The binder covers a patch of β-strands and loops on its target, the bacterial large ribosomal subunit protein bL21. This surface mixes hydrophobic, polar and charged side chains.

Target sequence: MYAIIKTGGKQYRVEENAIIEIEQLSAGKGDEVRLDVMLLGTDEGVKIGTPLVQGAQVIGKVLDHFRGEKINGFTYKSKKNIQRHFGHRQSLSRVKIEKIEVGK

The starting design is a helical minibinder of 89 residues: SEREQRDIDAWVQWMLEVIQMYRNRVRRWLAAGNSTRRELLIMEESVESFLAAINEVLPKASPGYQRRLRAERRRLRGVLAGIRAQLAQ

Backbone model:
Amino acid sequence: MYAIIKTGGKQYRVEENAIIEIEQLSAGKGDEVRLDVMLLGTDEGVKIGTPLVQGAQVIGKVLDHFRGEKINGFTYKSKKNIQRHFGHRQSLSRVKIEKIEVGK
Amino acid sequence: SEREQRDIDAWVQWMLEVIQMYRNRVRRWLAAGNSTRRELLIMEESVESFLAAINEVLPKASPGYQRRLRAERRRLRGVLAGIRAQLAQ
């Protein structure tokens, strides 16, 4: 069983016991978080929300907060050509998915 | 706002892709003709969930996505009839 969650304006596919890296949450390290579910899936069936699946939640534990890796393209100054890739480091949270709760 | 409309339409695009993948799986399962009653009931519930989601989002979507949602609704209704025909056997 898996879920699609939405948090921080983004969507993530999760399974129980997975560790995911998502947009930084306001909750602190060690805190439990409850995440809204857009879709529940199994090998045979799918339940999609409108937009959220009623009675479903994903329970996670915040492991830490960190900054994503800065992707620097080469910032070389070659004679008259300068190519720059501005790195943007996202603030992220590492969250362990402890349980996918399904309501009645 | 334009941002809200883009967000709605992006979600609609994602939903249409999920529905298409699942509908194709159901078509293959129905064609094989060896689904159990339990499996058919799960398929029926899943398709009904998609139909409900389409109906809820339809008035919010842009006109282009509304046409795509209506087309997918028609396809899902056809698949639902196929599931129910096998359940009736």

All structures and binding effects described here are predicted by computation, not measured in a laboratory. Each round mutates the baseline, meaning the best design so far, and is compared with it. Mutations always refer to the binder.

## Round 1

Problem: The starting design has no reliable pose on the target, so its contacts are unknown. What does W11Y, a smaller aromatic ring in helix 1, do?

Solution: It is predicted to weaken binding, so Trp11 stays. The variant cannot be placed reliably either, leaving no contacts to explain the result.

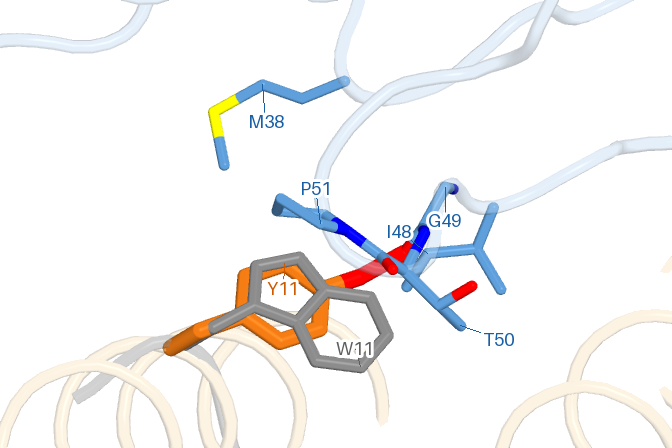
W11Y near target Met38, Ile48 and Thr50, with the old binder overlaid on the new pose, the old side chain gray, the new one orange and target residues blue. These views use one predicted model apiece and draw its polar contacts as dashes; the discussion ignores those that don't recur across predictions.

## Round 2

Problem: S46E replaces a small helix 2 serine, whose partners are unknown, with a longer, acidic side chain. How does binding respond?

Solution: The mutation is predicted to be damaging and is dropped. The pose remains uncertain, so the effects of size and charge cannot be told apart.

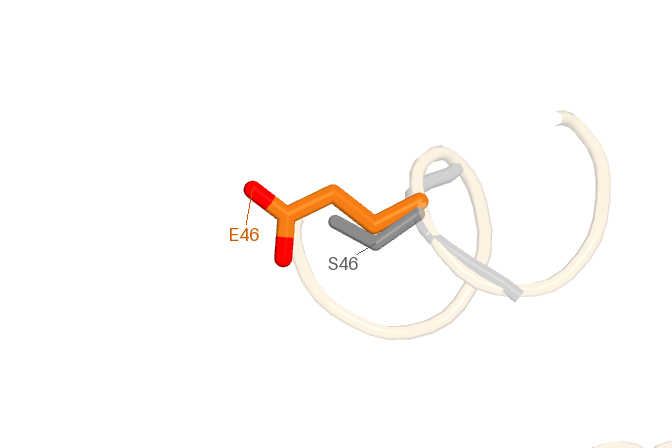
S46E, with the old binder overlaid on the new pose and no target residue near enough to draw.

## Round 3

Problem: Y22N/S49Y removes an aromatic ring from helix 1 and adds one to helix 2, at positions with no established contacts. What follows?

Solution: Together, the mutations are predicted to weaken binding, and neither is kept. No dependable pose emerges, and the pair does not reveal which is responsible.

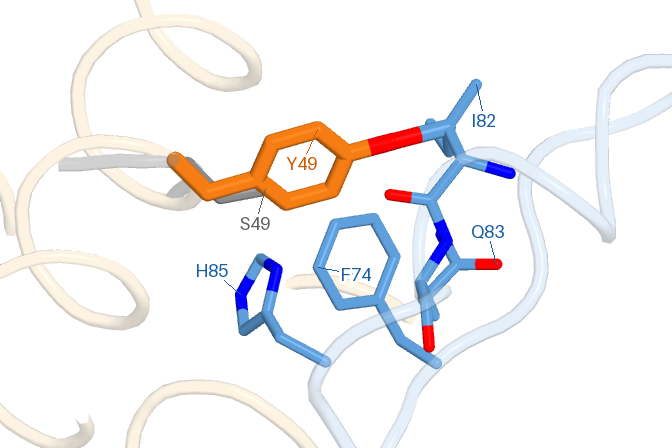
S49Y near target Phe74, Ile82, Gln83 and His85, with the old binder overlaid on the new pose.

## Round 4

Problem: S49L changes the same helix 2 serine by itself, this time to hydrophobic leucine. How does it compare with the baseline?

Solution: Leucine is predicted to be damaging, so Ser49 remains. The binder's placement is too uncertain to suggest a cause.

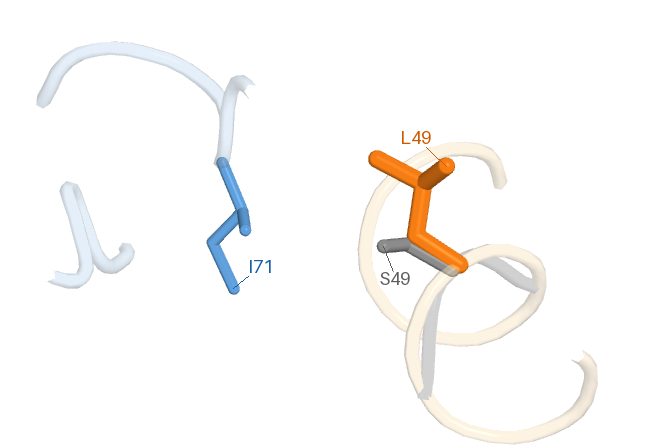
S49L near target Ile71, with the old binder overlaid on the new pose.

## Round 5

Problem: M15I/R25P puts a β-branched residue and a proline into helix 1, where contacts are still undefined. What is the effect?

Solution: The pair is predicted to weaken binding and is discarded. There is again no trustworthy pose. Proline lacks the backbone NH used in helical hydrogen bonds and may distort the helix, but its effect is not isolated.

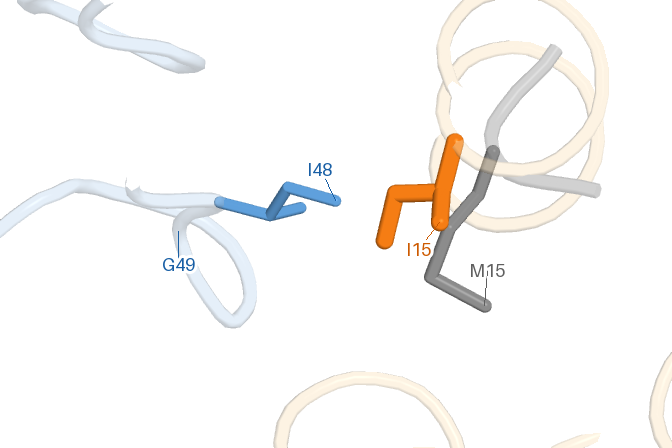
M15I beside target Ile48 and Gly49.

## Round 6

Problem: S46K gives helix 2 a long, positive side chain in place of a serine with no known partner. How does it fare?

Solution: Lysine is predicted to be damaging, and Ser46 is retained. The pose stays unresolved. Since both charges do worse here, a small side chain may be what matters.

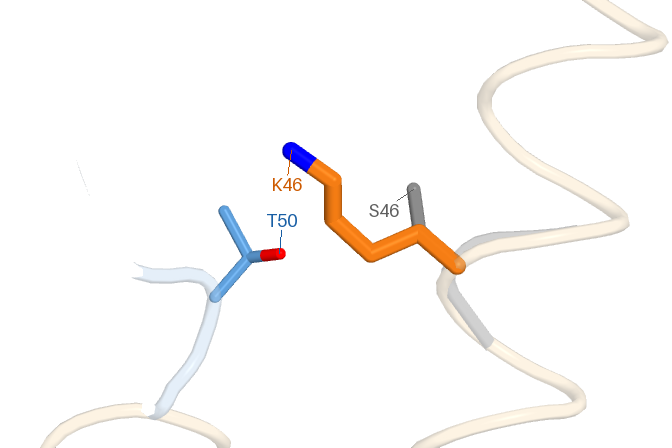
S46K near target Thr50, with the old binder overlaid on the new pose.

## Round 7

Problem: F50W enlarges an aromatic side chain in helix 2 whose contacts are undetermined. What happens?

Solution: The larger ring is predicted to weaken binding and is not adopted. Without a settled pose, the reason remains open.

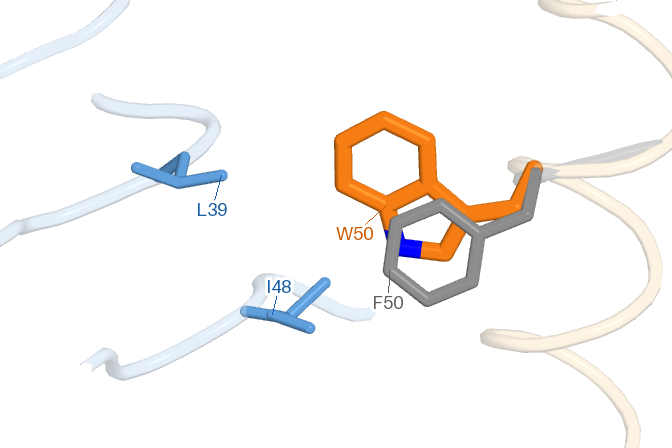
F50W near target Leu39 and Ile48, with the old binder overlaid on the new pose.

## Round 8

Problem: I42H exchanges a hydrophobic helix 2 residue, with no assigned contacts, for a more polar ring. What does this do?

Solution: The exchange is predicted to be damaging, so the starting design remains the baseline. The model offers no reliable contacts to account for it.

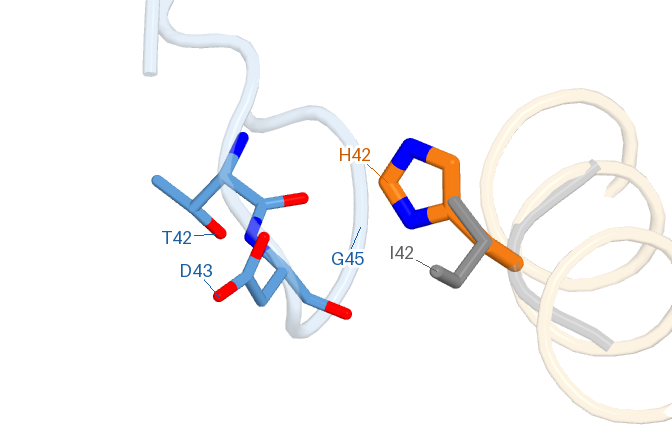
I42H near target Thr42, Asp43 and Gly45, with the old binder overlaid on the new pose.

## Round 9

Problem: E56Y replaces an acidic helix 2 residue, whose partners are unknown, with a neutral aromatic one. How does binding respond?

Solution: This mutation is predicted to strengthen binding greatly, and it enters the baseline. The binder now has a defined pose, with Tyr56 resting against target Thr50 and Pro51. Aromatic rings pack well on proline, but removing the negative charge beside this uncharged loop could also explain the gain.

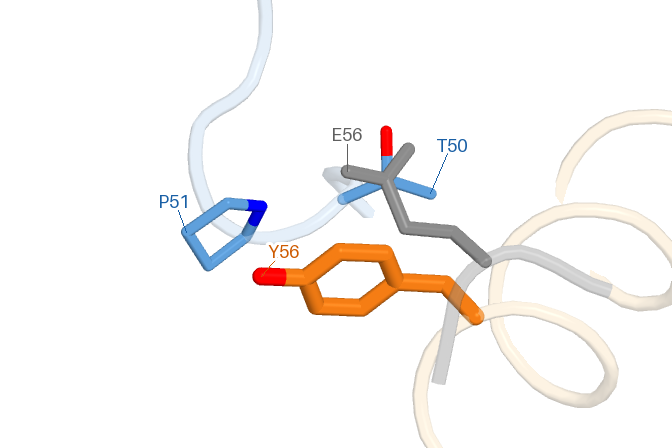
E56Y beside target Thr50 and Pro51.

## Round 10

Problem: Binder Glu39, in helix 2, makes no lasting contact with the target. What comes of reversing its charge with E39R?

Solution: The reversal is predicted to be advantageous and is carried forward. Arg39 forms a salt bridge with target Glu44, and binder Tyr22 and Trp29 also gain packing against that glutamate. Replacing repulsion with attraction probably helps this acidic loop settle against the binder.

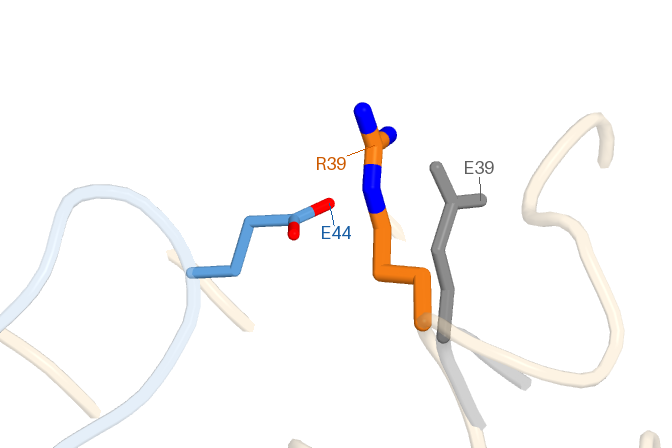
E39R beside target Glu44.

## Round 11

Problem: Binder Ser49 now lies against target Lys47 and hydrogen-bonds to the backbone of target Ile48. What does S49Y do by itself on this baseline?

Solution: It is predicted to weaken binding sharply and is rejected. The binder loses its defined pose. Serine's short hydroxyl seems suited to a close approach to the target strand, where tyrosine probably cannot fit. The earlier result with leucine is consistent with that reading.

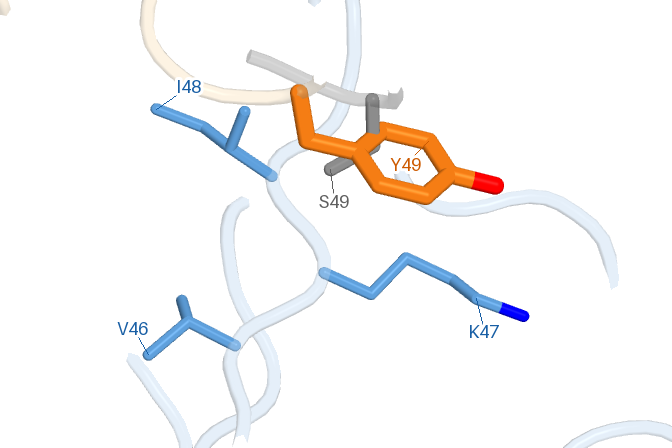
S49Y beside target Val46, Lys47 and Ile48.

## Round 12

Problem: Asp7 in binder helix 1 has no stable target partner, while Ala53 in helix 2 touches target Ile48. How does D7L/A53L fare?

Solution: The pair is predicted to be highly damaging, and neither leucine is kept. The binder can no longer be placed with confidence. Leu53 may crowd the target strand, although a contribution from Leu7 cannot be excluded.

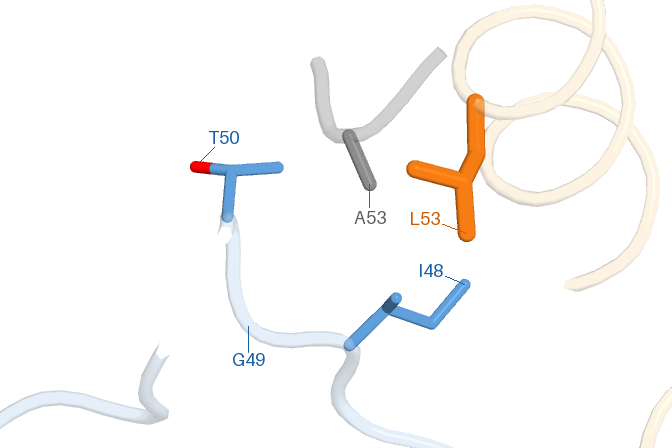
A53L beside target Ile48, Gly49 and Thr50.

## Round 13

Problem: Tyr22 in binder helix 1 packs against target Glu44, Gly45 and Val46 and hydrogen-bonds to the Glu44 backbone. What is the effect of Y22E?

Solution: Glutamate is predicted to weaken binding greatly, so Tyr22 stays. Glu22 keeps only the Val46 contact. Packing is also lost between binder Trp29 and target Glu44, and between binder Ser46 and target Val46. Losing the ring and hydroxyl likely loosens the hold on this loop, and charge repulsion may add to the cost.

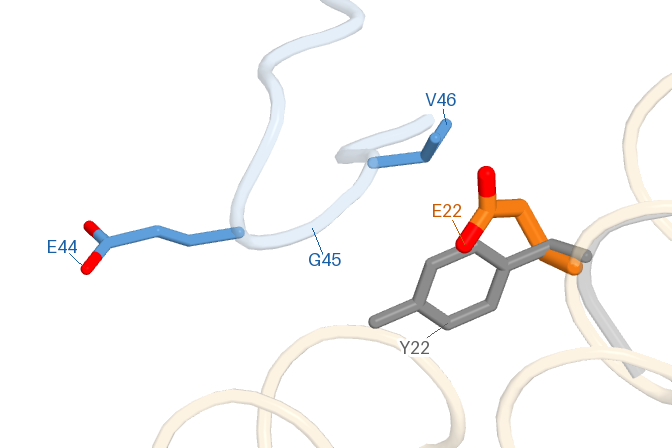
Y22E beside target Glu44, Gly45 and Val46.

## Round 14

Problem: A53I places a larger hydrophobic group where the binder's alanine meets target Ile48. What follows?

Solution: The mutation is predicted to be severely damaging and is dropped. Ile53 reaches target Ile48 and Thr50, and binder Trp14 and Val18 gain hydrophobic contacts. However, binder Ser49 loses its hydrogen bond to the target backbone, while binder Trp11 and Ser46 lose packing on target Leu39 and Val46, respectively. The added bulk probably shifts helix 2 on the strand, at a cost the new contacts do not repay.

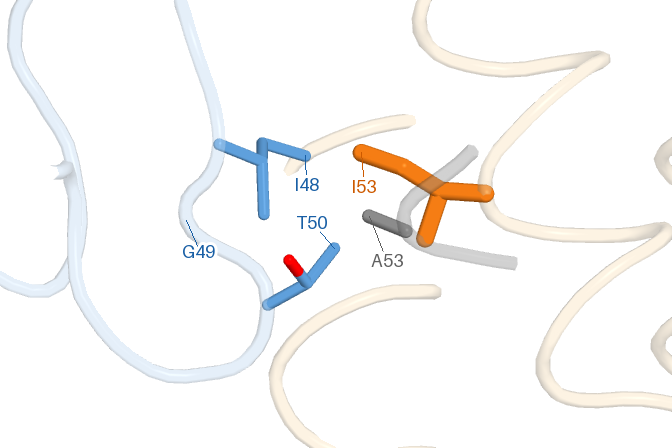
A53I beside target Ile48, Gly49 and Thr50.

## Round 15

Problem: Binder Arg39 forms a salt bridge with target Glu44. How does R39K, with a different positive group, compare?

Solution: Lysine is predicted to be tolerated, with little change in binding, and the baseline keeps Arg39. Lys39 only grazes Glu44. The salt bridge itself therefore seems less important than having a positive charge, or simply no negative one, near this loop.

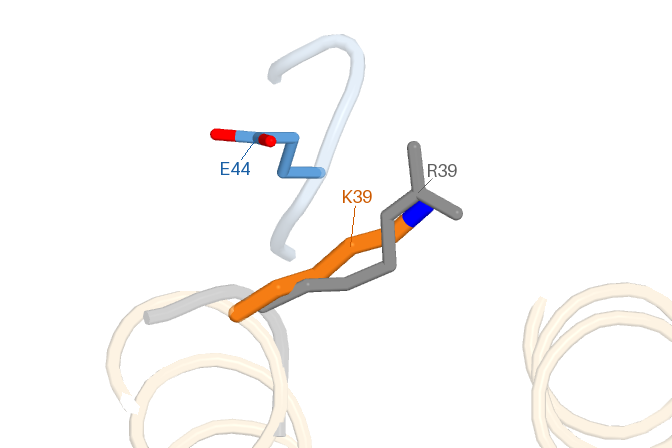
R39K beside target Glu44.

## Round 16

Problem: Y22N substitutes a short, neutral amide for the binder tyrosine that spans target Glu44, Gly45 and Val46. What happens to binding?

Solution: Binding is predicted to weaken markedly, and the mutation is discarded. Asn22 touches only Val46, the hydrogen bond to the Glu44 backbone is gone, and binder Ser46 loses its packing on Val46. Because neutral and acidic replacements both do badly, the loss of tyrosine's ring and reach is the likelier shared cause.

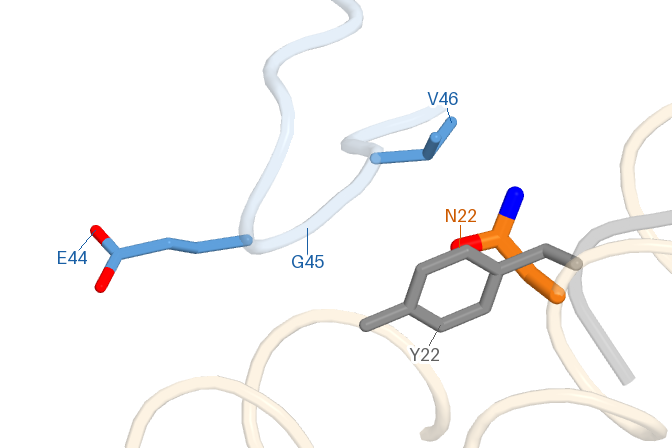
Y22N beside target Glu44, Gly45 and Val46.

## Round 17

Problem: Binder Asp7 has no persistent target contact, and binder Phe50 sits against target Val46 and Ile48. D7E/F50A lengthens the first and trims the second. What is the result?

Solution: The combination is predicted to strengthen binding and becomes the baseline. Glu7 forms a salt bridge with target Lys6 and packs against target Gly9, while Ala50 scarcely reaches Ile48. Binder Trp14 and Ser46 gain contact with target Arg13 and Gly45, respectively, and binder Glu45 loses a salt bridge to target Lys47. The longer acid may anchor helix 1, or the smaller residue may let helix 2 settle, but neither mutation can be credited alone.

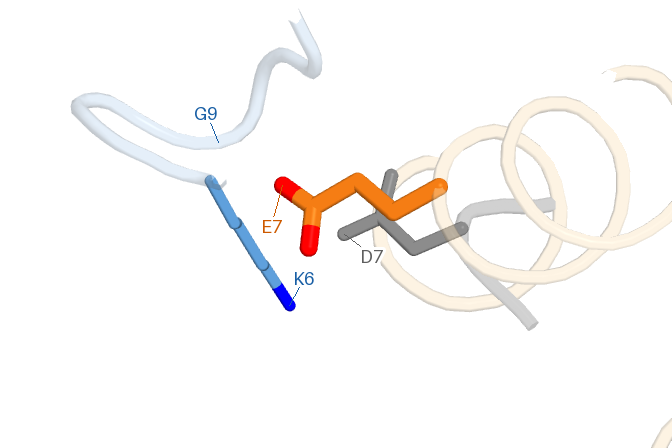
D7E beside target Lys6 and Gly9.

## Round 18

Problem: Trp14 in binder helix 1 lies against target Ile4, Gln11 and Arg13. What does W14T, a change to a small polar side chain, do?

Solution: Threonine is predicted to be advantageous and joins the baseline. Thr14 hydrogen-bonds to target Gln11, and binder Trp11 gains packing on that same residue. This partly polar patch may suit a compact hydroxyl better than a bulky ring.

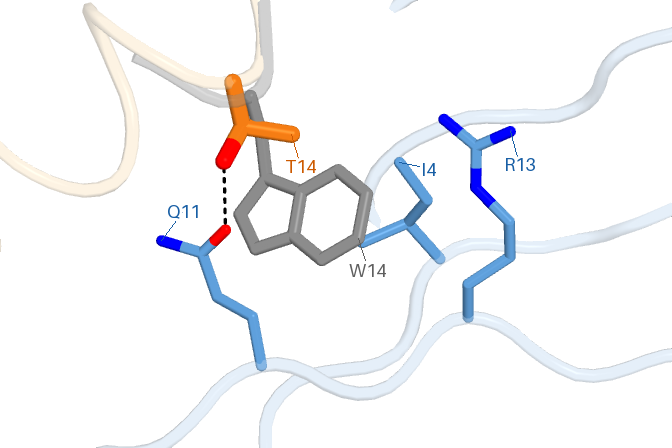
W14T beside target Ile4, Gln11 and Arg13.

## Round 19

Problem: Binder Tyr56 rests on target Thr50 and Pro51. How does Y56S, which keeps a hydroxyl but removes the ring, fare?

Solution: Serine is predicted to leave binding about the same, so the baseline retains Tyr56. Ser56 touches Thr50 but not Pro51. The ring thus appears dispensable, suggesting that the large gain from E56Y owes much to removing glutamate.

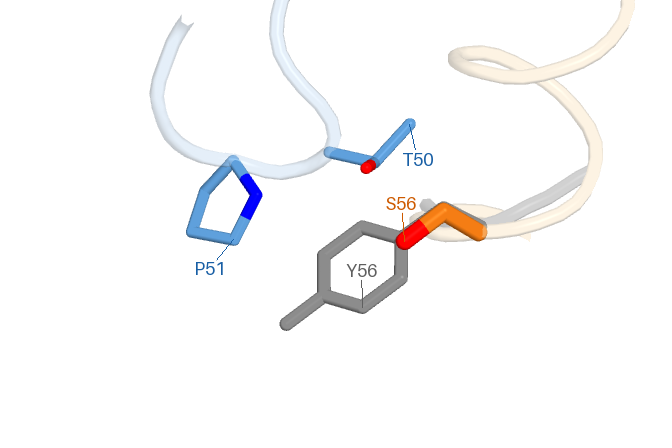
Y56S beside target Thr50 and Pro51.

## What the target favors

The best design carries D7E/W14T/E39R/E56Y. It has a confidently modelled interface and is predicted to bind far more strongly than the starting design.

Its sequence is: SEREQREIDAWVQTMLEVIQMYRNRVRRWLAAGNSTRRRLLIMEESVESALAAINYVLPKASPGYQRRLRAERRRLRGVLAGIRAQLAQ

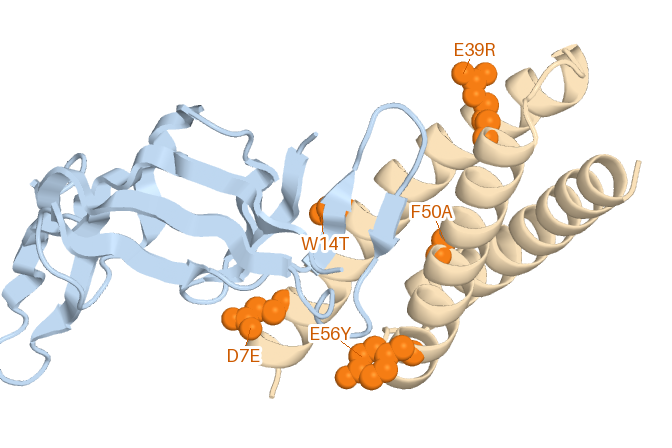
The whole final complex, with the target pale blue, the binder pale orange and side chains that differ from the start shown as orange spheres.

The predictions favor a binder that covers the target's hydrophobic strand residues with helix 1. Binder Trp11, Met15 and Ile19 meet target Ile48, while Trp11 and Val18 cover target Leu39. Tyrosine is strongly preferred to glutamate or asparagine at binder position 22, where it spans target Glu44 to Val46. At position 14, a small polar threonine suits target Gln11. Binder Glu7 is supported only together with Ala50, and in the final model it keeps its packing on target Gly9 without the Lys6 salt bridge.

Along helix 2, the predictions favor small side chains beside the target strand. Binder Ser46 and Ser49 hydrogen-bond to the backbone of target Val46 and Ile48, and binder Ala53 fits against Ile48. Positive charge suits target Glu44, which pairs with binder Arg38 and Arg39 and is flanked by binder Trp29 and Ile42. Lysine also serves at position 39, as does either tyrosine or serine at 56.

The changes to avoid, by these predictions, are added bulk at binder positions 46, 49 and 53, acidic residues at 22, 39 and 56, and loss of the Tyr22 ring.